# Side-chain recognition between an antibody Fv and a DUF1292 protein

The target was a DUF1292 domain-containing protein from Bacillaceae.

Target sequence: MKNHRYLLKDDFQAEDLAEDLKVQLEVNRFDNYTITPVASRNELIVQVPDAAGDLEDTVDQFMVDYHKGKMLE

Starting Fv, numbered sequentially along each chain: VH: QVQLVQSGAEVKKPGASVKVSCKASGYTFTSGLVHWVRQAPGQGLEWMGRILIRSSKPKYAPRLQDRVTMTRDTSTSTVYMELSSLRSEDTAVYYCARKVNHSLLYWGQGTTVTVSS VL: DVVMTQSPLSLPVTLGQPASISCKSSQSLLYDDKYTLLNWFQQRPGQSPRRLIYWASNRASGVPDRFSGSGSGTDFTLKISRVEAEDVGVYYCMQTIEAPYTFGQGTRLEIK

Structure prediction before any mutation:
């Protein structure tokens, strides 16, 4: 499992964005992921399998308009 | 399948307000955002702002932020843009545009607002 | 604000010939070293805008493959490989790197 941590722009809320992302991933029929909003740091953490390229790309492309920094773990 | 239907044309006097509606027909109106863009006669496009559907949190173009208000009503799948203290230079076609994700963007048909004395 | 400059502002083209529209931005539109936040829109006479291209080079759904976008940094190009009658209209580039989002002045494409 890989962790993608996104620091959100100030005008977005982690809890609401987590639900929006969940809807997008469900519509695209992805599974085997975890979305964790961290309200105190205004961050979104997305856990994906190590070999999940299409899922990772979909998450990263969704997040382009919402984050101001991405951290690898 | 997804359509955005805007309210009808408006004629207003300077100093009045106008509220334009943008109603989604179709499925889910819980995620994404709606931009508002206007176009004065014979002119280009101007971004006015956007509203997040889930949180209803707006972001306005600084030039308009003192006069524009964006709201939404999820029960009717409708977003609203209200522009106050109208001037003749606010005469334009007003468009809503719904961004579902990075690749999907739907436009309303436009609403003509005419401001004249 | 990011200034978007289009050229030419008027583009008469012979039917079936290629067309090319330039857009320049006052700052780089490259985001996260990966995404170029430049869009192209078409507005046919009397109609709402329609997105043709997102992220500088990605065609939106339903857009014919005769439309292509290219460029990076601050210089961008929209190309139509073979102009058809339905391509008449005004074309706008738009940046989304920084609010307020801004459009170019538009390029009016006409069949001569």
């Amino acid at each position: 499992m890989k962790n993608h941590r996104y620091l959100l722009k100030d005008d977005f809320q982690a809890e609401d964005l987590a639900e929006d992302l969940k809807v997008q991933l469900e519509v695209n029929r992805f599974d085997n992921y975890t979305i964790t909003p961290v309200a105190s740091r205004n961050e979104l953490i997305v856990q994906v399998p190590d070999a999940a390229g299409d899922l990772e790309d979909t998450v990263d492309q969704f997040m382009v308009d919402y984050h101001k920094g991405k951290m690898l773990e | 399948q997804v359509q955005l239907v805007q309210s009808g044309a408006e004629v207003k006097k300077p100093g009045a307000s106008v509220k334009v509606s943008c109603k989604a027909s179709g499925y889910t109106f819980t995620s994404g955002l709606v931009h508002w863009v206007r176009q004065a006669p014979g002119q280009g496009l101007e971004w006015m702002g956007r509203i997040l559907i889930r949180s209803s949190k707006p972001k306005y173009a600084p030039r308009l932020q003192d006069r524009v208000t964006m709201t939404r009503d999820t029960s009717t799948s409708t977003v609203y843009m209200e522009l106050s203290s109208l001037r003749s230079e606010d005469t334009a076609v007003y468009y809503c545009a719904r961004k579902v994700n990075h690749s999907l963007l739907y436009w309303g048909q436009g609403t003509t607002v005419t401001v004249s004395s | 604000d990011v200034v978007m400059t289009q050229s030419p502002l008027s583009l008469p083209v012979t039917l079936g010939q290629p067309a090319s529209i330039s857009c320049k931005s006052s700052q780089s539109l490259l985001y996260d070293d990966k995404y170029t936040l430049l869009n192209w829109f078409q507005q046919r006479p009397g109609q709402s805008p329609r997105r043709l291209i997102y992220w500088a080079s990605n065609r939106a759904s339903g857009v014919p493959d005769r439309f292509s976008g290219s460029g990076s940094g601050t210089d961008f190009t929209l190309k139509i490989s073979r102009v058809e009658a339905e391509d008449v209209g005004v074309y706008y580039c738009m940046q989304t790197i920084e609010a307020p989002y801004t459009f170019g002045q538009g390029t009016r494409l006409e069949i001569k």

All structures and substitution effects came from computation, and none was measured experimentally.

## Heavy Arg50→Trp + light Tyr35→Leu + light Trp55→Gln

For predicted binding, heavy Arg50→Trp + light Tyr35→Leu + light Trp55→Gln was very harmful. In the parent sequence, the arginine formed a salt bridge with target Asp11 and lay against Phe12. Both light-chain rings covered target Gln61 and Val64, and the tyrosine hydrogen-bonded to Asp60. The variant could not be placed reliably, so the loss of these interactions was only a plausible explanation.

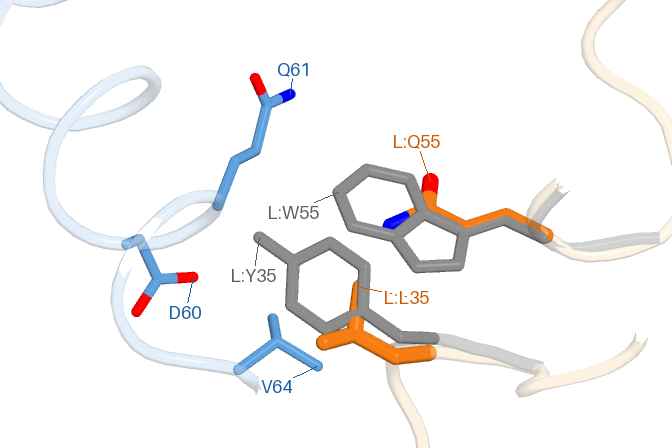
Light Tyr35→Leu + Trp55→Gln overlaid on the parent pose, with old side chains gray, new ones orange, and target Asp60, Gln61 and Val64 blue. Here and below, any dashes link polar atoms that lie close in one sampled model; the text follows the consensus of the predictions, so the two can differ.

## Heavy Leu52→Ile + His102→Gly

The heavy Leu52→Ile + His102→Gly variant was predicted to perform worse than the parent sequence. The leucine had rested on target Phe12 and the histidine on target Gln61. Altered branching and a missing ring might each have loosened the packing, but no dependable pose emerged.

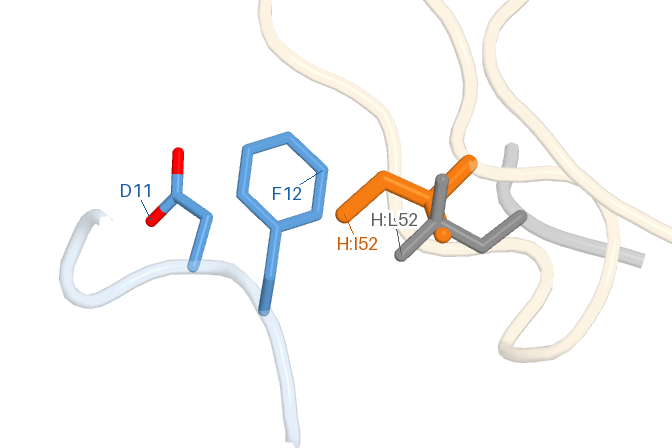
Heavy Leu52→Ile beside target Asp11 and Phe12.

## Heavy His102→Pro

With heavy His102→Pro, binding was expected to be poorer. Proline removed the imidazole that had met target Gln61 and may also have constrained the CDR-H3 backbone, although the variant's binding geometry remained uncertain.

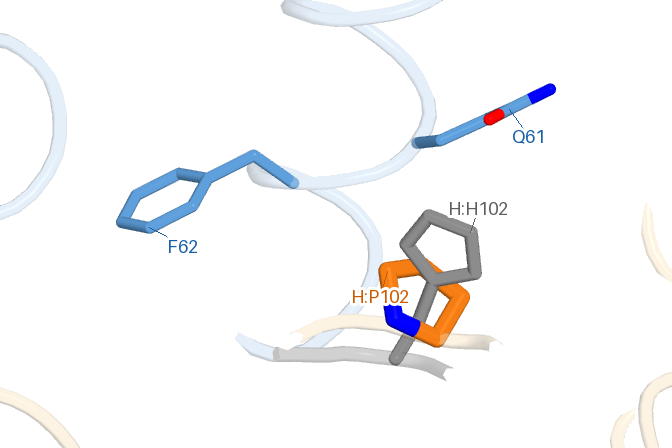
Heavy His102→Pro near target Gln61 and Phe62.

## Heavy Arg50→Leu + light Tyr31→Ser

Applied to the parent sequence, heavy Arg50→Leu + light Tyr31→Ser was roughly neutral for predicted binding and was not retained. Leucine preserved the contact with target Phe12 but lost the salt bridge to Asp11. Serine only grazed target Val64 and His67, giving up the tyrosine's packing and its hydrogen bonds to His67.

Hydrogen bonds to target Gln24 and Asp60 also disappeared. However, heavy Lys59 now paired with target Asp11 and heavy Leu33 met target Tyr66, which may have compensated.

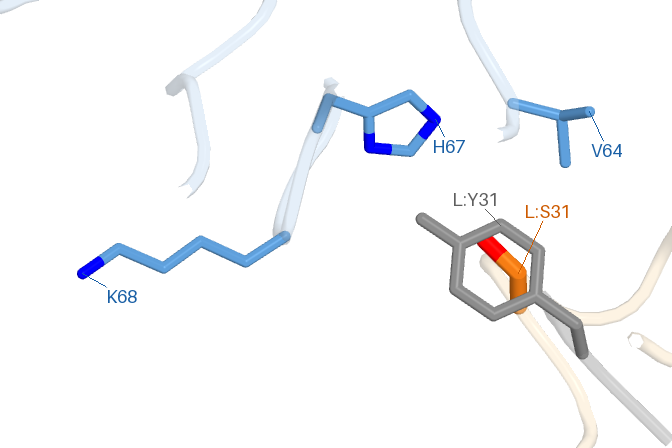
Light Tyr31→Ser with target Val64, His67 and Lys68.

## Light Leu37→Phe

For modelled binding, light Leu37→Phe was severely detrimental. Leucine had sat against target Val64, as had light Tyr31, Tyr35 and Trp55. A rigid phenyl ring may have overcrowded this cluster, though there was no trustworthy pose to confirm a clash.

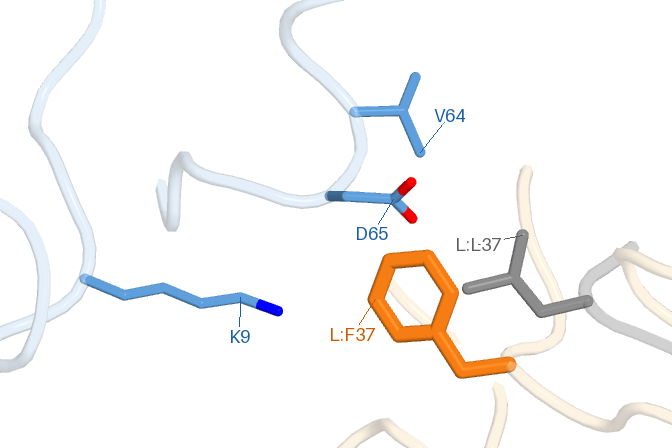
Light Leu37→Phe among target Lys9, Val64 and Asp65.

## Light Lys34→Asp

The light Lys34→Asp design performed worse than the parent sequence in the calculations. Lysine had formed a salt bridge with target Asp60, which already lay near light Asp32. The variant's placement was unresolved, but the charge reversal probably exchanged attraction for repulsion.

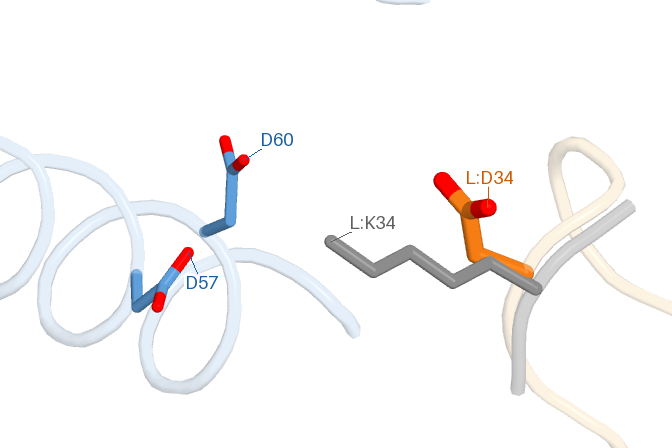
Light Lys34→Asp near target Asp57 and Asp60.

## Heavy Leu33→Trp + Arg50→Ile

With heavy Leu33→Trp + Arg50→Ile, much poorer binding was expected. The leucine had only brushed target Tyr66, while the arginine had engaged target Asp11 and Phe12. No reliable complex was obtained. Because an earlier design had tolerated losing this arginine, tryptophan's bulk or isoleucine's branching seemed a likelier cause than lost charge alone.

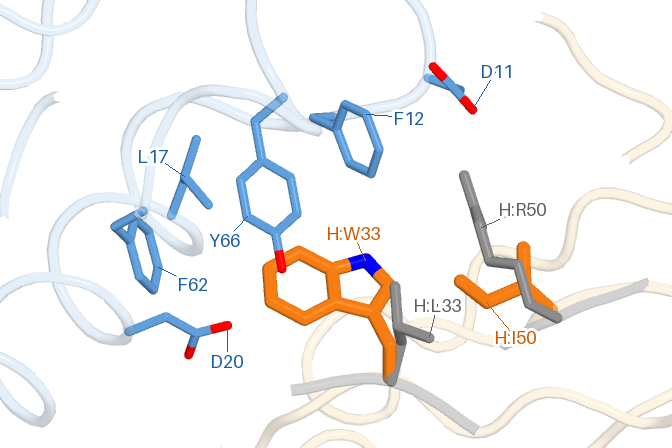
Heavy Leu33→Trp + Arg50→Ile overlaid on the parent pose, with target Asp11, Phe12 and Tyr66.

## Heavy Lys59→Tyr + Lys99→Thr + Val100→Gln

Heavy Lys59→Tyr + Lys99→Thr + Val100→Gln favored predicted binding, and this design became the parent sequence. Tyrosine lay against target Asp11, which heavy Lys59 had scarcely reached. Threonine surrendered a salt bridge to target Asp65, and glutamine found no lasting partner where valine had skimmed target Gln24.

Nearby, heavy Leu33 settled against target Phe12 and Tyr66, while heavy Asn101 lost its hydrogen bond to target Gln24. Better nonpolar packing may have outweighed the polar losses, but no single substitution could be credited.

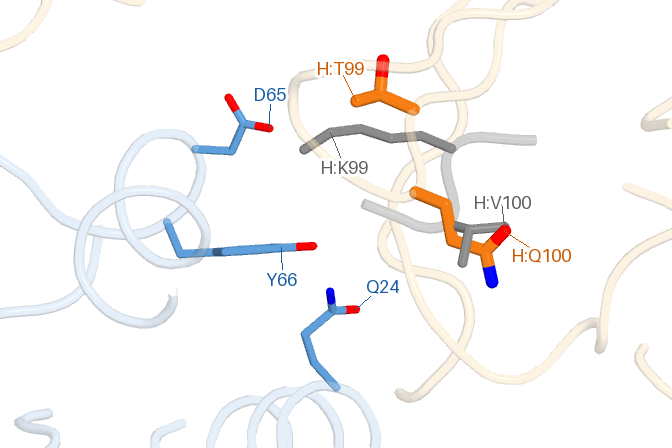
Heavy Lys99→Thr + Val100→Gln with target Gln24, Asp65 and Tyr66.

## Heavy Arg54→Gly + light Tyr31→Trp

For computed binding, heavy Arg54→Gly + light Tyr31→Trp was harmful. Arginine had stretched across target Asp16, Glu19 and Asp20, forming a salt bridge with the last, whereas glycine offered only a backbone hydrogen bond to Asp20. Tryptophan met target Leu7 and Lys68 in place of Val64 and His67.

The binder shifted, and light Lys34 lost its salt bridge to target Asp60. New contacts from heavy Ser31 and Leu33 apparently did not repay these losses.

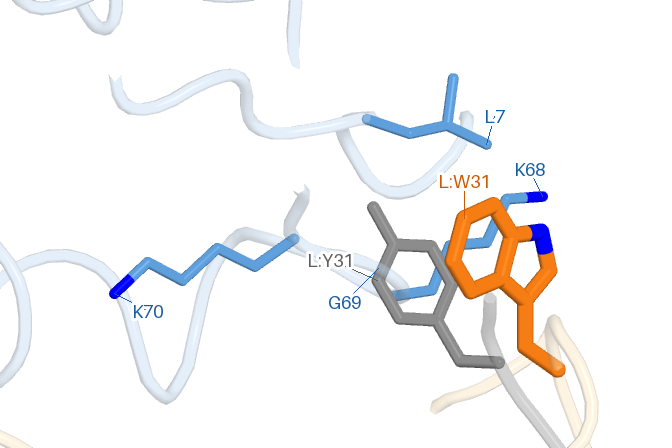
Light Tyr31→Trp near target Leu7 and Lys68, with the parent binder overlaid on the variant's pose.

## Heavy Leu52→Met

The heavy Leu52→Met variant was predicted to perform far better than the parent sequence and replaced it. Leucine had contacted only target Phe12, while methionine also reached Asp16 and Leu17. Heavy Ser55 gained a contact with target Asp16 as well. The longer, unbranched side chain probably followed this partly hydrophobic surface more closely.

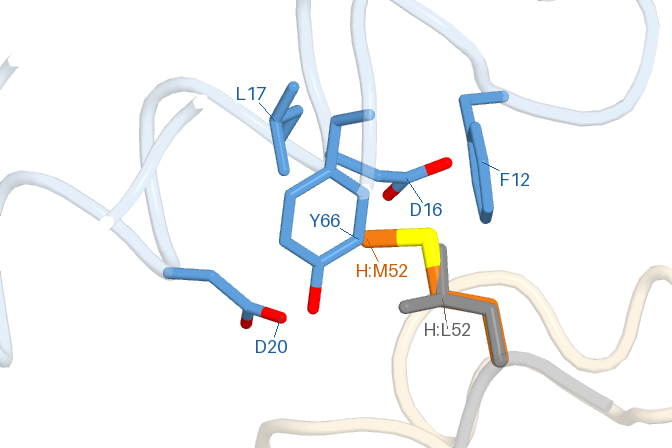
Heavy Leu52→Met with target Phe12, Asp16 and Leu17.

## Heavy Tyr59→Lys + light Tyr31→Leu

With heavy Tyr59→Lys + light Tyr31→Leu, binding was expected to be better, and both substitutions were carried forward. The restored lysine stayed against target Asp11 and added a salt bridge to Asp10. Leucine preserved the packing on target Val64 and His67 without the tyrosine's hydrogen bonds, while light Asp32 now touched and hydrogen-bonded to that histidine. Either the new ion pair or this division of labor within CDR-L1 could have accounted for the gain.

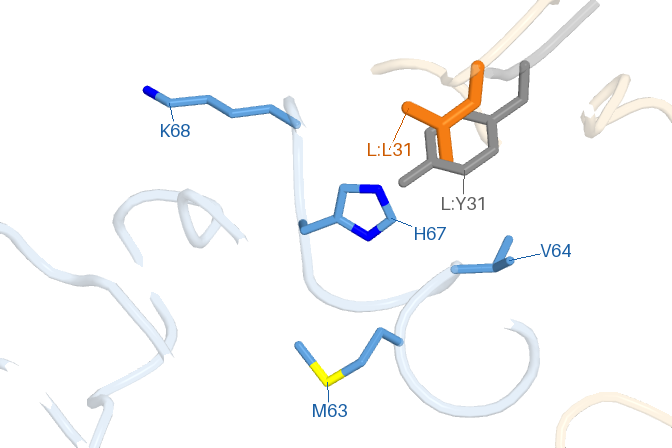
Light Tyr31→Leu beside target Val64 and His67.

## Heavy Met52→Ile + light Asp32→Ser

Applied to the new parent sequence, heavy Met52→Ile + light Asp32→Ser strongly disfavored predicted binding. Isoleucine held target Phe12 but fell short of Asp16 and Leu17, and the backbone of heavy Gly32 lost its hydrogen bond to target Asp20. Serine gave up the aspartate's hydrogen bond to target His67 and most of its contact with His67 and Lys70. Both chains may therefore have contributed.

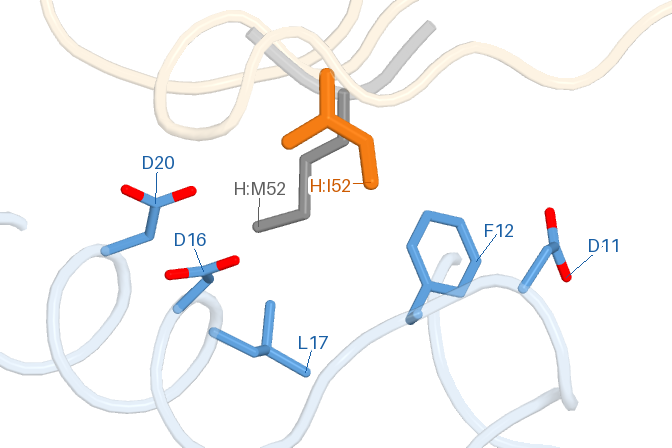
Heavy Met52→Ile with target Phe12, Asp16, Leu17 and Asp20.

## Heavy Gly32→Ile + Lys59→Asn

For modelled binding, heavy Gly32→Ile + Lys59→Asn was very damaging. Glycine's backbone had hydrogen-bonded to target Asp20, but isoleucine made no persistent contact, perhaps because its bulk prevented a close approach. The shorter, neutral asparagine remained against target Asp11 but could not maintain the salt bridge to Asp10.

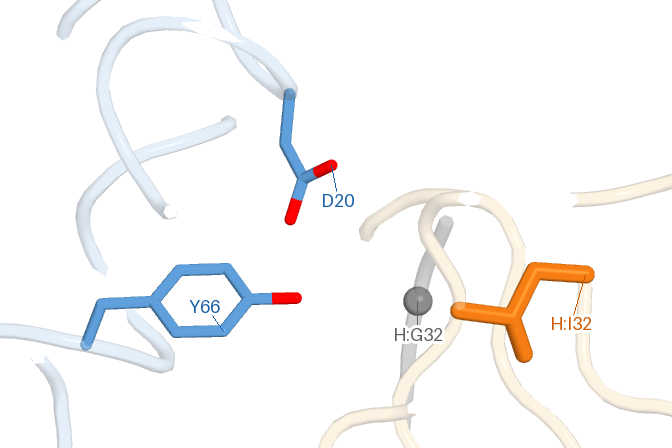
Heavy Gly32→Ile near target Asp20 and Tyr66.

## Heavy Lys57→Thr + light Leu31→Val + light Ile97→Leu

The heavy Lys57→Thr + light Leu31→Val + light Ile97→Leu design was computed to perform far worse than the parent sequence. Heavy position 57 stayed peripheral to target Asp11 and Gln13, and light position 97 progressed from a glancing contact to a backbone hydrogen bond with target Lys9.

Valine kept target Val64 but lost His67, while light Lys34 and Tyr35 lost their polar links to target Asp60. This suggested a wider disturbance of CDR-L1, although the valine was not tested alone.

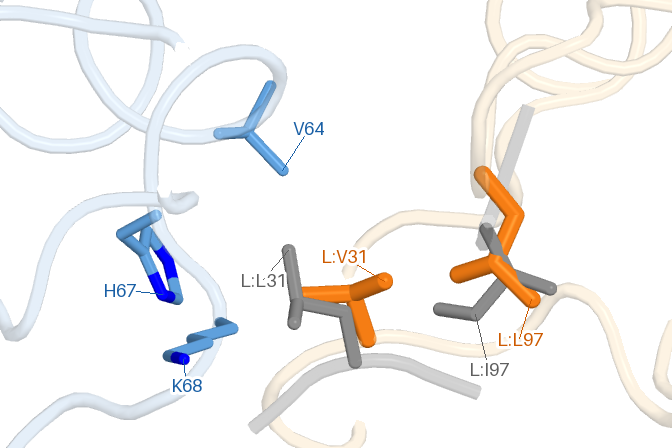
Light Leu31→Val + Ile97→Leu with target Val64, His67 and Lys68.

## Heavy Ser31→Trp + heavy Leu33→Val + light Tyr35→His

With heavy Ser31→Trp + heavy Leu33→Val + light Tyr35→His, binding was expected to be much poorer. Tryptophan extended the serine's contact with target Asp20 to Val23 and Gln24, but valine retained only target Tyr66 and lost Phe12. Histidine kept target Val64 while abandoning Gln61 and the hydrogen bond to Asp60, and light Asp32 disengaged from target His67. The added surface apparently could not replace the established contacts.

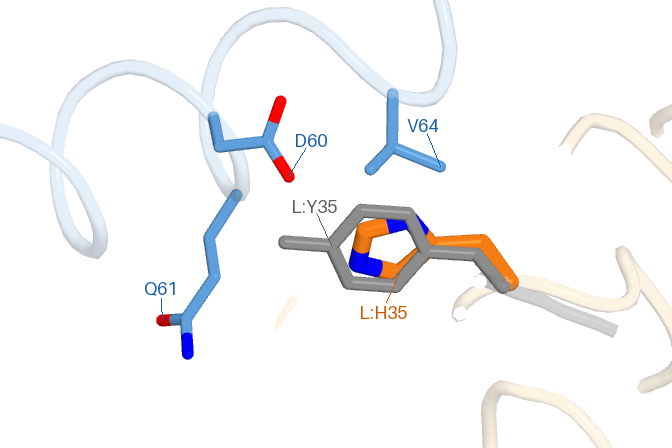
Light Tyr35→His beside target Asp60, Gln61 and Val64.

## Heavy Met52→Ile

Applied alone, heavy Met52→Ile strongly disfavored computed binding. Contact again shrank from target Phe12, Asp16 and Leu17 to Phe12 only. Heavy Gly32 and Ser55 also lost their respective interactions with target Asp20 and Asp16. Since both side chains were hydrophobic and similar in volume, reach and shape probably made the difference.

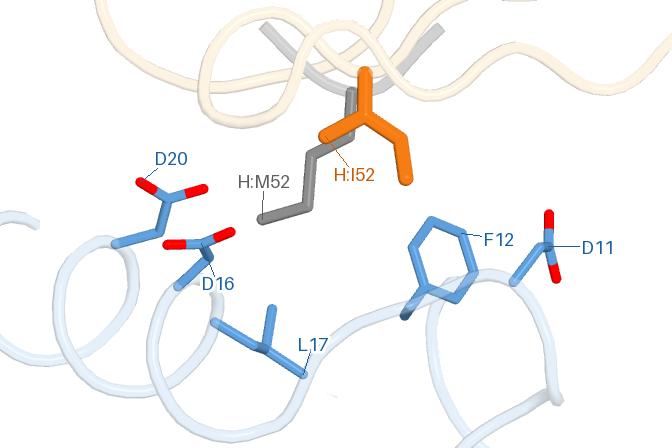
Heavy Met52→Ile among target Asp11, Phe12, Asp16, Leu17 and Asp20.

## Heavy Ser31→Thr + Met52→Ile + His102→Gly

For predicted binding, heavy Ser31→Thr + Met52→Ile + His102→Gly was harmful. Isoleucine again reached only target Phe12, and glycine traded the histidine's contact with target Gln61 for a faint approach to Val64 and Asp65. Threonine kept target Asp20 and added Val23, while light Asp32 gained a hydrogen bond to the backbone of target Lys70. These additions may explain why the penalty was smaller than with isoleucine alone.

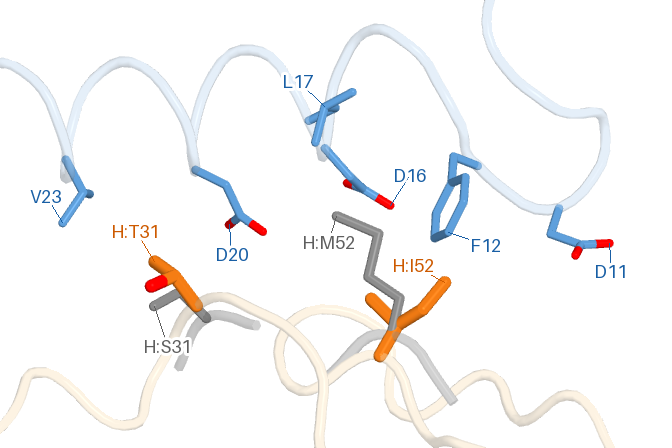
Heavy Met52→Ile + Ser31→Thr with target Phe12, Leu17, Asp20 and Val23.

## Heavy Leu52→Met + Lys99→Thr + Val100→Gln + light Tyr31→Leu

The best design carried these net substitutions, with heavy position 59 returned to lysine. It was predicted to bind far better than the starting Fv, and its interface was modelled with confidence.

Final sequence: VH: QVQLVQSGAEVKKPGASVKVSCKASGYTFTSGLVHWVRQAPGQGLEWMGRIMIRSSKPKYAPRLQDRVTMTRDTSTSTVYMELSSLRSEDTAVYYCARTQNHSLLYWGQGTTVTVSS VL: DVVMTQSPLSLPVTLGQPASISCKSSQSLLLDDKYTLLNWFQQRPGQSPRRLIYWASNRASGVPDRFSGSGSGTDFTLKISRVEAEDVGVYYCMQTIEAPYTFGQGTRLEIK

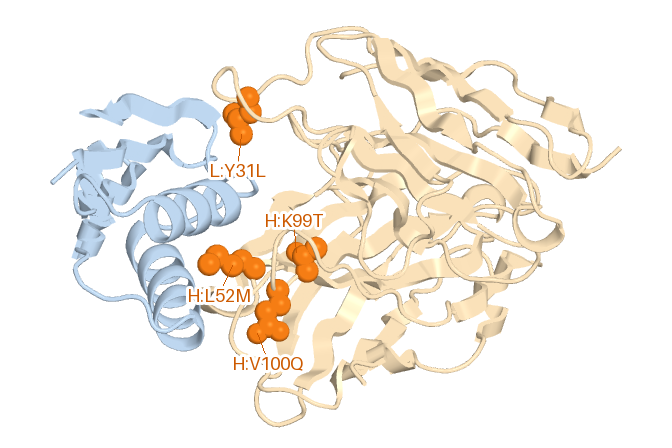
The final complex, with the target pale blue, the binder pale orange and side chains differing from the start as orange spheres.

## What the predictions favored

On the heavy chain, the predictions favored nonpolar packing around target Phe12, Leu17 and Tyr66. The clearest preference was for long, flexible Met52 over either branched alternative, with heavy Leu33 alongside. Basic side chains suited the acidic surroundings: heavy Lys59 at target Asp10, heavy Arg54 at target Asp20, and heavy Arg50, dispensable in one design, at target Asp11. Heavy Gly32 appeared to let the backbone approach target Asp20, and heavy His102 supplied a ring against target Gln61.

On the light chain, they favored enclosing target Val64 with aliphatic Leu31 and Leu37 and aromatic Tyr35 and Trp55. Target Asp60 was served by the positive charge of light Lys34 and a hydrogen bond from light Tyr35, and target His67 by light Asp32.

Single substitutions argued against isoleucine at heavy 52, proline at heavy 102, phenylalanine at light 37 and aspartate at light 34. Combined substitutions argued, less conclusively, against adding bulk at heavy 32 or 33 and against shortening heavy Arg54 or light Tyr35. Overall, the predictions favored side chains that extended the packing while leaving their neighbors' contacts intact.